A lone methionine marked the site, set in a helical patch of leucines beside a β-strand. The target was a small peptidoglycan-associated lipoprotein from Paenibacillus, and the binder was a nanobody, numbered here sequentially along its chain. All structures and binding changes were computed rather than measured.

Target sequence: MRKTKLVVVLLLLCAAGCSGTSKESELSYFLSDTEGMYKIHLFRDSSRELDNKLLEYMNSSEDLLEVIQGVQLYDMNTEDNQIRAERVDVEEIPTMLITDDTEIVLRTQSIQELKNYFEDLIN

Starting nanobody: QLQLVESGGGLVQAGGSMRLSCAASGSIIGYYVGWHRQAPGKQRELVAAILGGVLIVDDSVKGRFTISRDNTKNTVYLQMNSLKVEDTAVYYCARSYGFDYDGFYWGQGTQVTVSS

The predicted pose of the binder on its target:
Amino acid sequence: MRKTKLVVVLLLLCAAGCSGTSKESELSYFLSDTEGMYKIHLFRDSSRELDNKLLEYMNSSEDLLEVIQGVQLYDMNTEDNQIRAERVDVEEIPTMLITDDTEIVLRTQSIQELKNYFEDLIN
Amino acid sequence: QLQLVESGGGLVQAGGSMRLSCAASGSIIGYYVGWHRQAPGKQRELVAAILGGVLIVDDSVKGRFTISRDNTKNTVYLQMNSLKVEDTAVYYCARSYGFDYDGFYWGQGTQVTVSS
């Protein structure tokens, strides 16, 4: 009983640390690799309308391009992308995530909310 | 009139590698520049692009395809590794007209065929 409890407690502590490491690996796929830089992740079906609106916005502002490291597009009609979306709790499409080097800083379905976030950030 | 000339396409076995080049007759620095592809019976789709310093990548090619540029040669490259039959398409180079995203100059396209 005590040896079993000790092993369970150690496994729980190790599991929390190991789970934190595994969780960090899953999240790190999405993160920027540079402090002060951001990535945008666009989850949608085969429609390119949101892609184009985002590109139009990004091309309108030199200050915006200085803080964005990259944009990743996800076609949710593929199983691999459905799995990636589940790892970051994206269940609805379209969805946009903004990440910095440590965390998801915005989750939204609205291009206007994404624009507001960056405009607040760079002004 | 900006001209874009693609090269490097051809036939390759699945699992193989191929490098595409796009030579521009003018500057590509600061513009959207990138690669789109059109498979038989499908619409043209973005593969990978650079807008300023921003990399834009379709997830289906992330980790397999790498876009890069040589500013001294006004040339953009697409390195394609671990090629799949599903990558078979005509690959088009594109550059935006200007800083307003209102249209593209397009190349003539280069055929990439991946055999099983």

The nanobody's CDR2 paired backbone to backbone with the target strand around Val71 and Leu73, with side chains reaching target Met58, while CDR3 lay along the helix. Each variant was built on the best design so far, called the reference, and compared with it.

## Y101V

In terms of predicted binding, Y101V was a step backward from the starting design. In CDR3, Tyr101 had rested against target Asn52, Leu55, Glu56 and Asn59. Valine kept only Leu55 and Glu56, probably being too short to span that helical face.

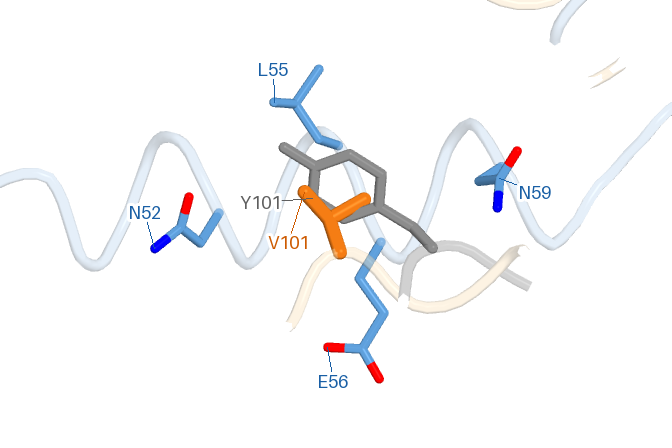
Y101V, with the old side chain in gray, the new one in orange, and target Asn52, Leu55, Glu56 and Asn59 in blue. These views use one predicted model apiece and draw its polar contacts as dashes; the text follows the consensus of the predictions, so the two can differ.

## G53S+V57Y+S96N+G103N

Our calculations indicated that G53S+V57Y+S96N+G103N strongly favored complex formation, and it became the reference. In CDR2, Ser53 gained a hydrogen bond to the backbone of target Leu65, while Tyr57 preserved the strand pairing. In CDR3, Asn96 only grazed target Asn59 and Asn103 made no lasting contact. Binder Arg44 also gained a hydrogen bond to target Arg48. No single change could be credited.

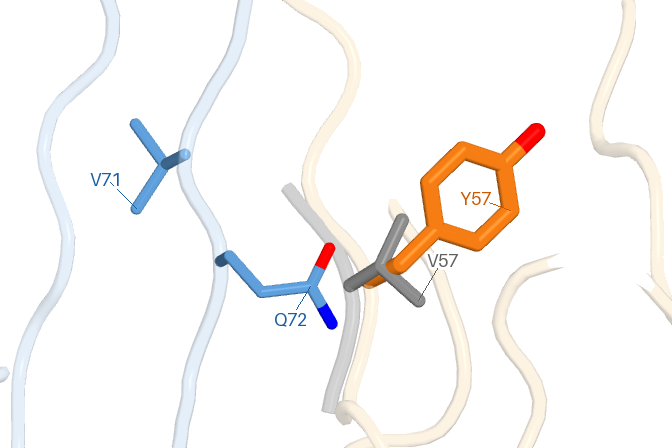
V57Y beside target Val71 and Gln72.

## N96Q

The modelled grip of the N96Q variant loosened. Both amides merely brushed target Asn59, so the contacts did not explain the loss.

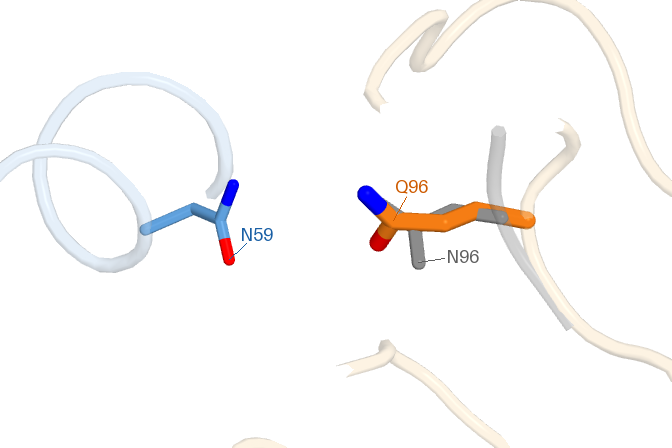
N96Q beside target Asn59.

## L51Y

When L51Y was introduced, the predicted complex was much weaker. Leu51 of CDR2 had nestled against target Met58, Asn59 and Leu65, where a phenol ring may have been too bulky. The variant could not be placed reliably.

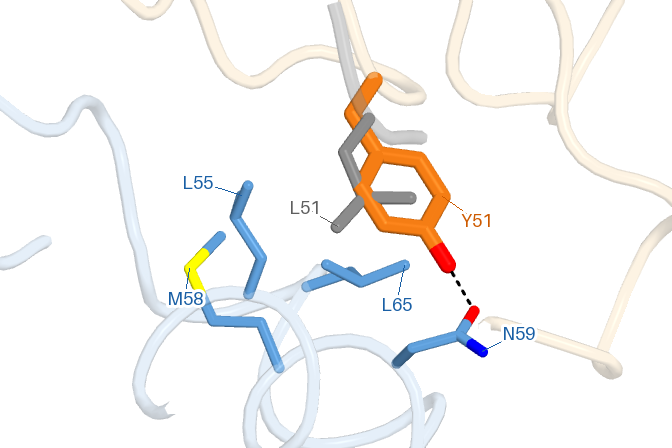
L51Y among target Leu55, Met58, Asn59 and Leu65.

## I56L

For computed binding, I56L was a large step backward. Ile56 of CDR2 had lain on target Val71 and Leu73, and the variant's position was uncertain. Leucine is similarly hydrophobic, so isoleucine's β-branched shape, which suits strands, probably mattered.

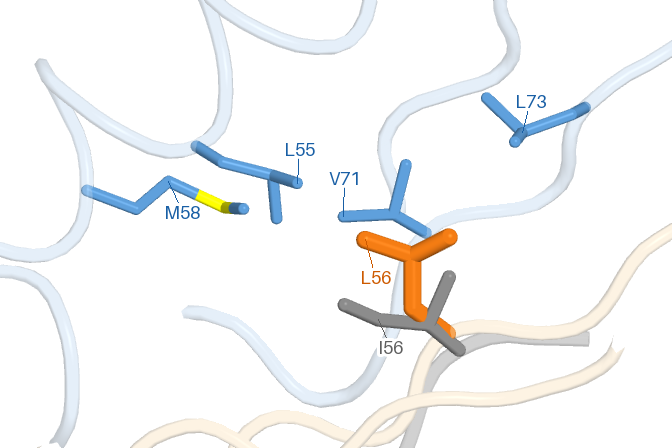
I56L with target Leu55, Met58, Val71 and Leu73.

## Y101S

The calculations indicated that Y101S strongly disfavored the complex. In this reference, binder Tyr101 leaned on target Arg48 and Asp51 and made a backbone hydrogen bond with Asn52. Serine held none of these, and binder Arg44 lost its bond too, suggesting a need for the ring's broad surface.

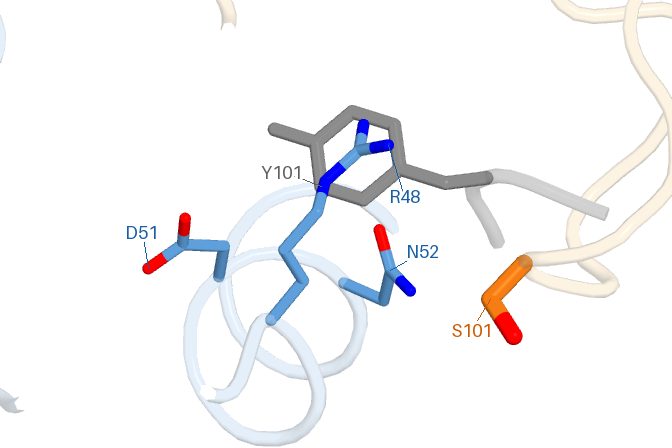
Y101S near target Arg48, Asp51 and Asn52.

## Y32F+L55H+I56P+Y101H

The predicted grip of Y32F+L55H+I56P+Y101H loosened sharply, leaving no dependable binding geometry. Tyr32 of CDR1 had touched target Leu55, binder Leu55 and Ile56 had lined the target strand, and binder Tyr101 had met target Arg48. Proline may have distorted the pairing, but its effect was not isolated.

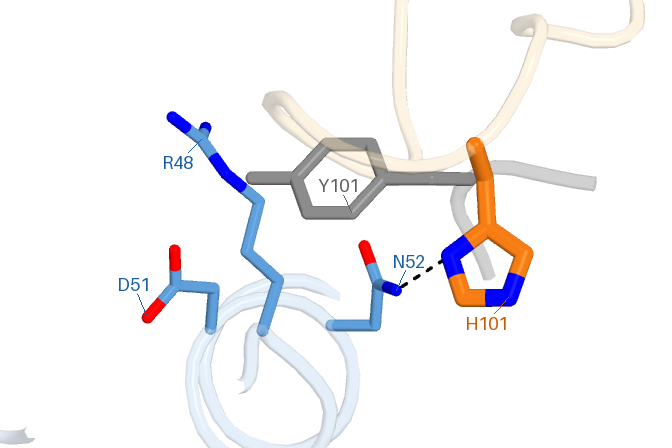
Y101H near target Arg48, Asp51 and Asn52.

## I56F

With I56F, the computed complex was far weaker and its arrangement unclear. A flat ring was presumably a poor substitute for the compact, branched isoleucine over target Val71 and Leu73.

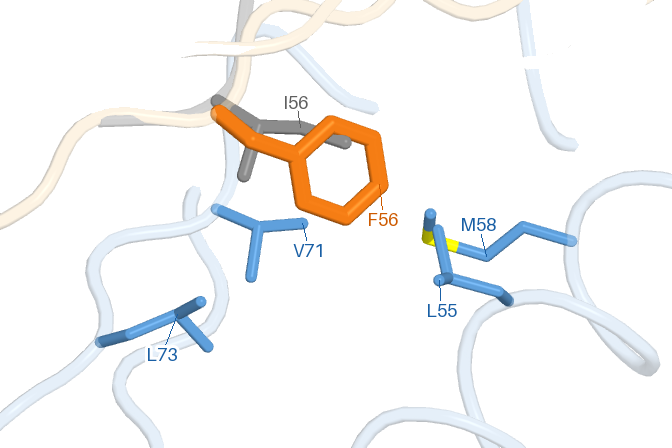
I56F with target Leu55, Met58, Val71 and Leu73.

## V54L

In predicted binding, V54L fell far behind the reference. Val54 of CDR2 had fitted among target Met58, Leu65, Ile68 and Gly70. The variant could not be positioned with confidence, which suggested that this hydrophobic hollow had little room for even an extra carbon.

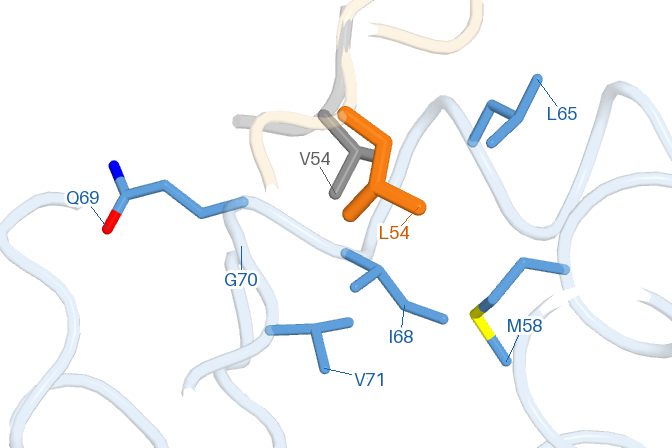
V54L among target Met58, Leu65, Ile68 and Gly70.

## L51I+F99L+D100L+F104D

Our calculations found L51I+F99L+D100L+F104D roughly neutral toward complex formation, so the reference stood. Binder Ile51 lost target Met58. In CDR3, position 99 moved from target Glu56 and Asn59 to Asn52, position 100 moved from target Asn52 to Leu55, and position 104 lost a marginal contact. New hydrogen bonds from binder Tyr32 and Tyr97 may have offset the losses, which included the Ser53 bond.

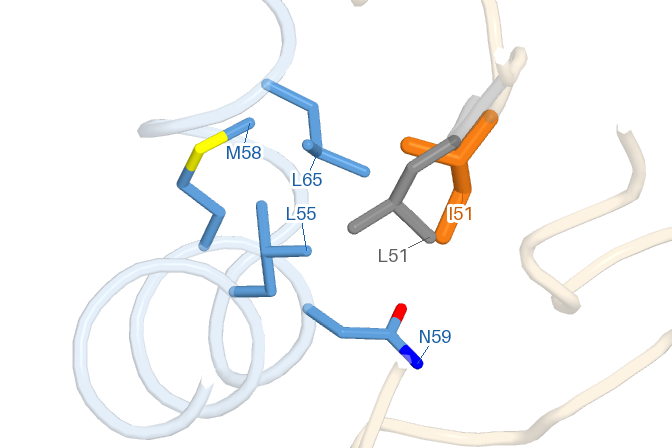
L51I among target Leu55, Met58, Asn59 and Leu65.

## V54Y

The V54Y variant's expected grip loosened greatly, and no trustworthy placement emerged. Like leucine, tyrosine probably overfilled the space that valine had occupied between target Met58 and Ile68.

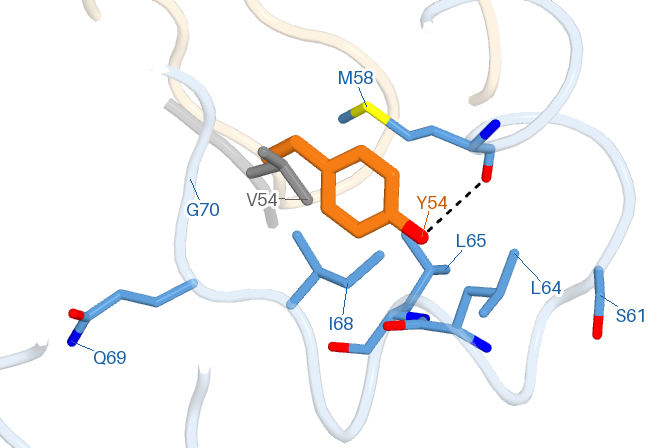
V54Y among target Met58, Leu65, Ile68 and Gly70.

## G52R+S53R+Y57H+Y101R

When G52R+S53R+Y57H+Y101R was introduced, the modelled complex was much weaker. Binder Arg52 formed a salt bridge with target Glu62, and His57 kept the strand pairing. However, binder Arg53 gave up serine's bond to target Leu65, and Arg101 lost the tyrosine's contacts altogether. Together these losses apparently outweighed the new charge pair.

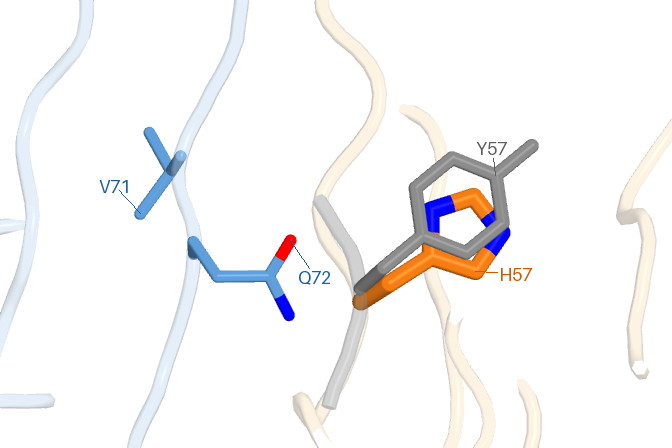
Y57H beside target Val71 and Gln72.

## Y32N+L51I+V54K+D58L

In terms of computed binding, Y32N+L51I+V54K+D58L was a major setback, with no reliable structure for the complex. The original residues had engaged the target's hydrophobic patch and Gln72. Placing a charged lysine in valine's hollow was one plausible cost, inseparable from the other changes.

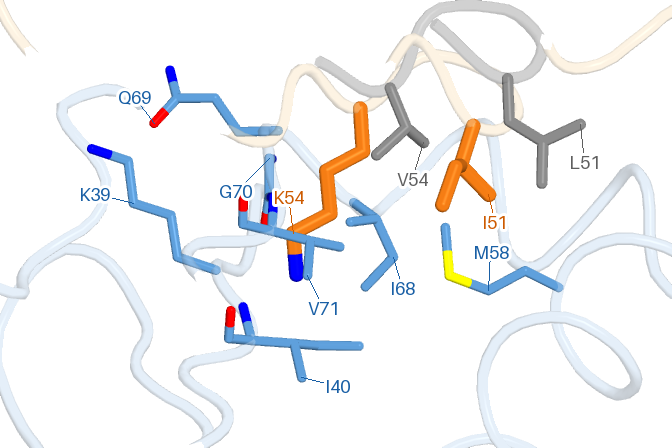
V54K and L51I, with the variant laid onto the earlier design's pose, near target Lys39, Met58, Ile68 and Val71.

## F99N

The calculations indicated that F99N favored complex formation, and it was carried forward. Binder Phe99 had rested on target Glu56 and Asn59, whereas asparagine hydrogen-bonded to Asn59. Binder Tyr101 and Asp102 gained bonds to target Asn59 and Asn52, respectively, although Arg44 lost its own. An amide seemed to suit this polar stretch of helix.

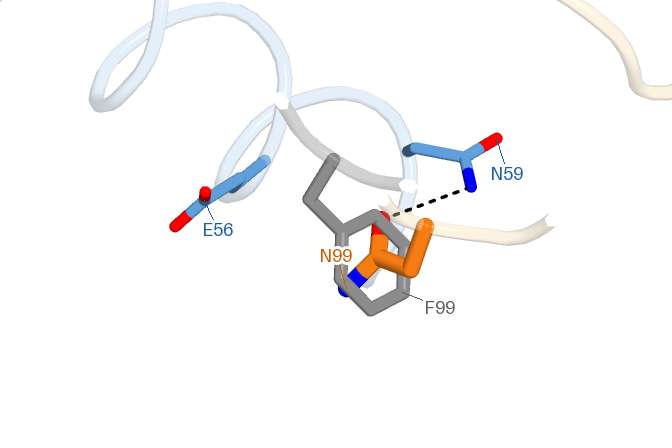
F99N beside target Glu56 and Asn59.

## Y101H

The predicted grip of the Y101H variant loosened. Binder Tyr101 had by now covered target Asn52, Leu55 and Glu56 while bonding to Asn59. Histidine retained only Glu56, its smaller, more polar ring probably a poorer cover for the target leucine.

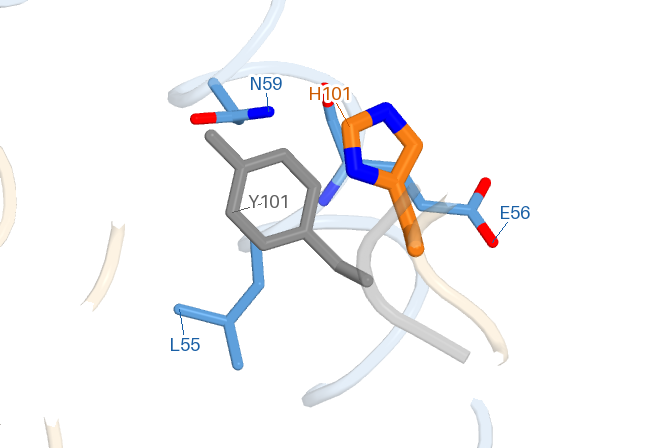
Y101H, with the old binder laid onto the new pose, near target Leu55, Glu56 and Asn59.

## Y101F

When Y101F was introduced, the computed complex was tighter, and this variant became the reference. Phenylalanine still covered target Asn52, Leu55 and Glu56, and it packed against Asn59 in place of the hydrogen bond. The ring therefore appeared to be what counted, and removing the hydroxyl may have lowered the cost of shedding water.

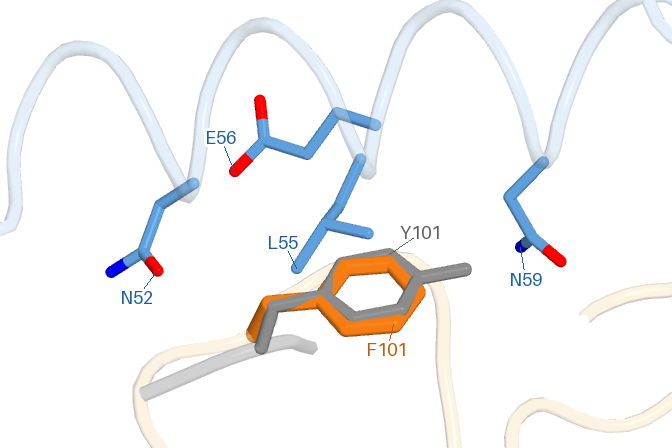
Y101F against target Asn52, Leu55, Glu56 and Asn59.

## D58N

For predicted binding, D58N was neither a gain nor a loss, and it was not kept. Either CDR2 residue made a backbone hydrogen bond with target Gln72, so the charge seemed unimportant.

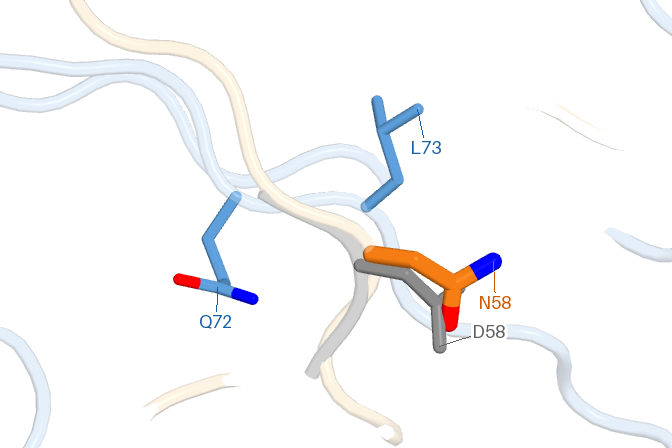
D58N beside target Gln72 and Leu73.

## I56F+Y57F+D58A+N99G

Our calculations indicated that I56F+Y57F+D58A+N99G disfavored the complex. Backbone bonds at binder positions 57 and 58 survived, but Gly99 lost hold of target Glu56 and Asn59. Binder Phe56 reached target Leu55 and Met58 as well as Val71 and Leu73, so the ring could be accommodated here, though the combination still lost ground.

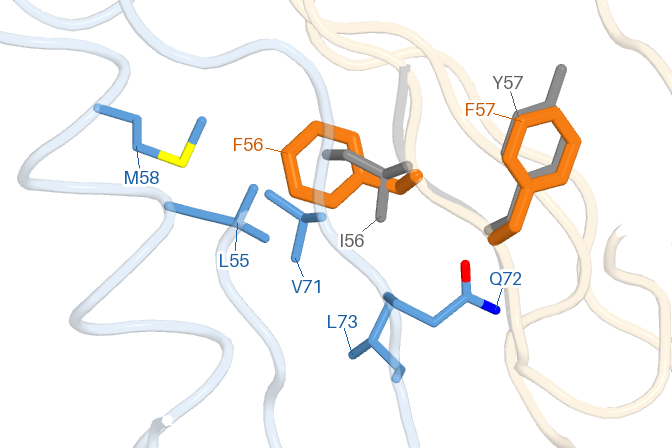
I56F and Y57F with target Leu55, Met58, Val71, Gln72 and Leu73.

## The resulting design

The best design carried G53S+V57Y+S96N+F99N+Y101F+G103N. It had a confidently modelled interface and was predicted to bind far better than the start.

Final sequence: QLQLVESGGGLVQAGGSMRLSCAASGSIIGYYVGWHRQAPGKQRELVAAILGSVLIYDDSVKGRFTISRDNTKNTVYLQMNSLKVEDTAVYYCARNYGNDFDNFYWGQGTQVTVSS

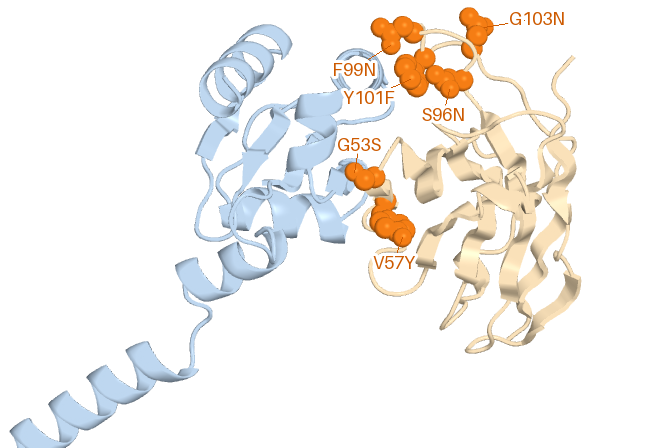
The whole final complex, with the target in pale blue, the binder in pale orange and the side chains that differ from the start as orange spheres.

The predictions favored a binder that paired with the target strand through its backbone at positions 55, 57 and 59, with binder Asp59 also forming a salt bridge to target Arg84. The hydrophobic surface around target Met58, Leu65 and Val71 was best served by binder Leu51, Val54 and Ile56. Along the helix, the models preferred a hydrogen-bonding amide at binder position 99 and a nonpolar aromatic ring at 101. Binder Ser53 added a hydrogen bond, though its benefit was never isolated. The changes to avoid were extra bulk at 51 or 54, replacement of isoleucine at 56, and small or polar side chains at 101.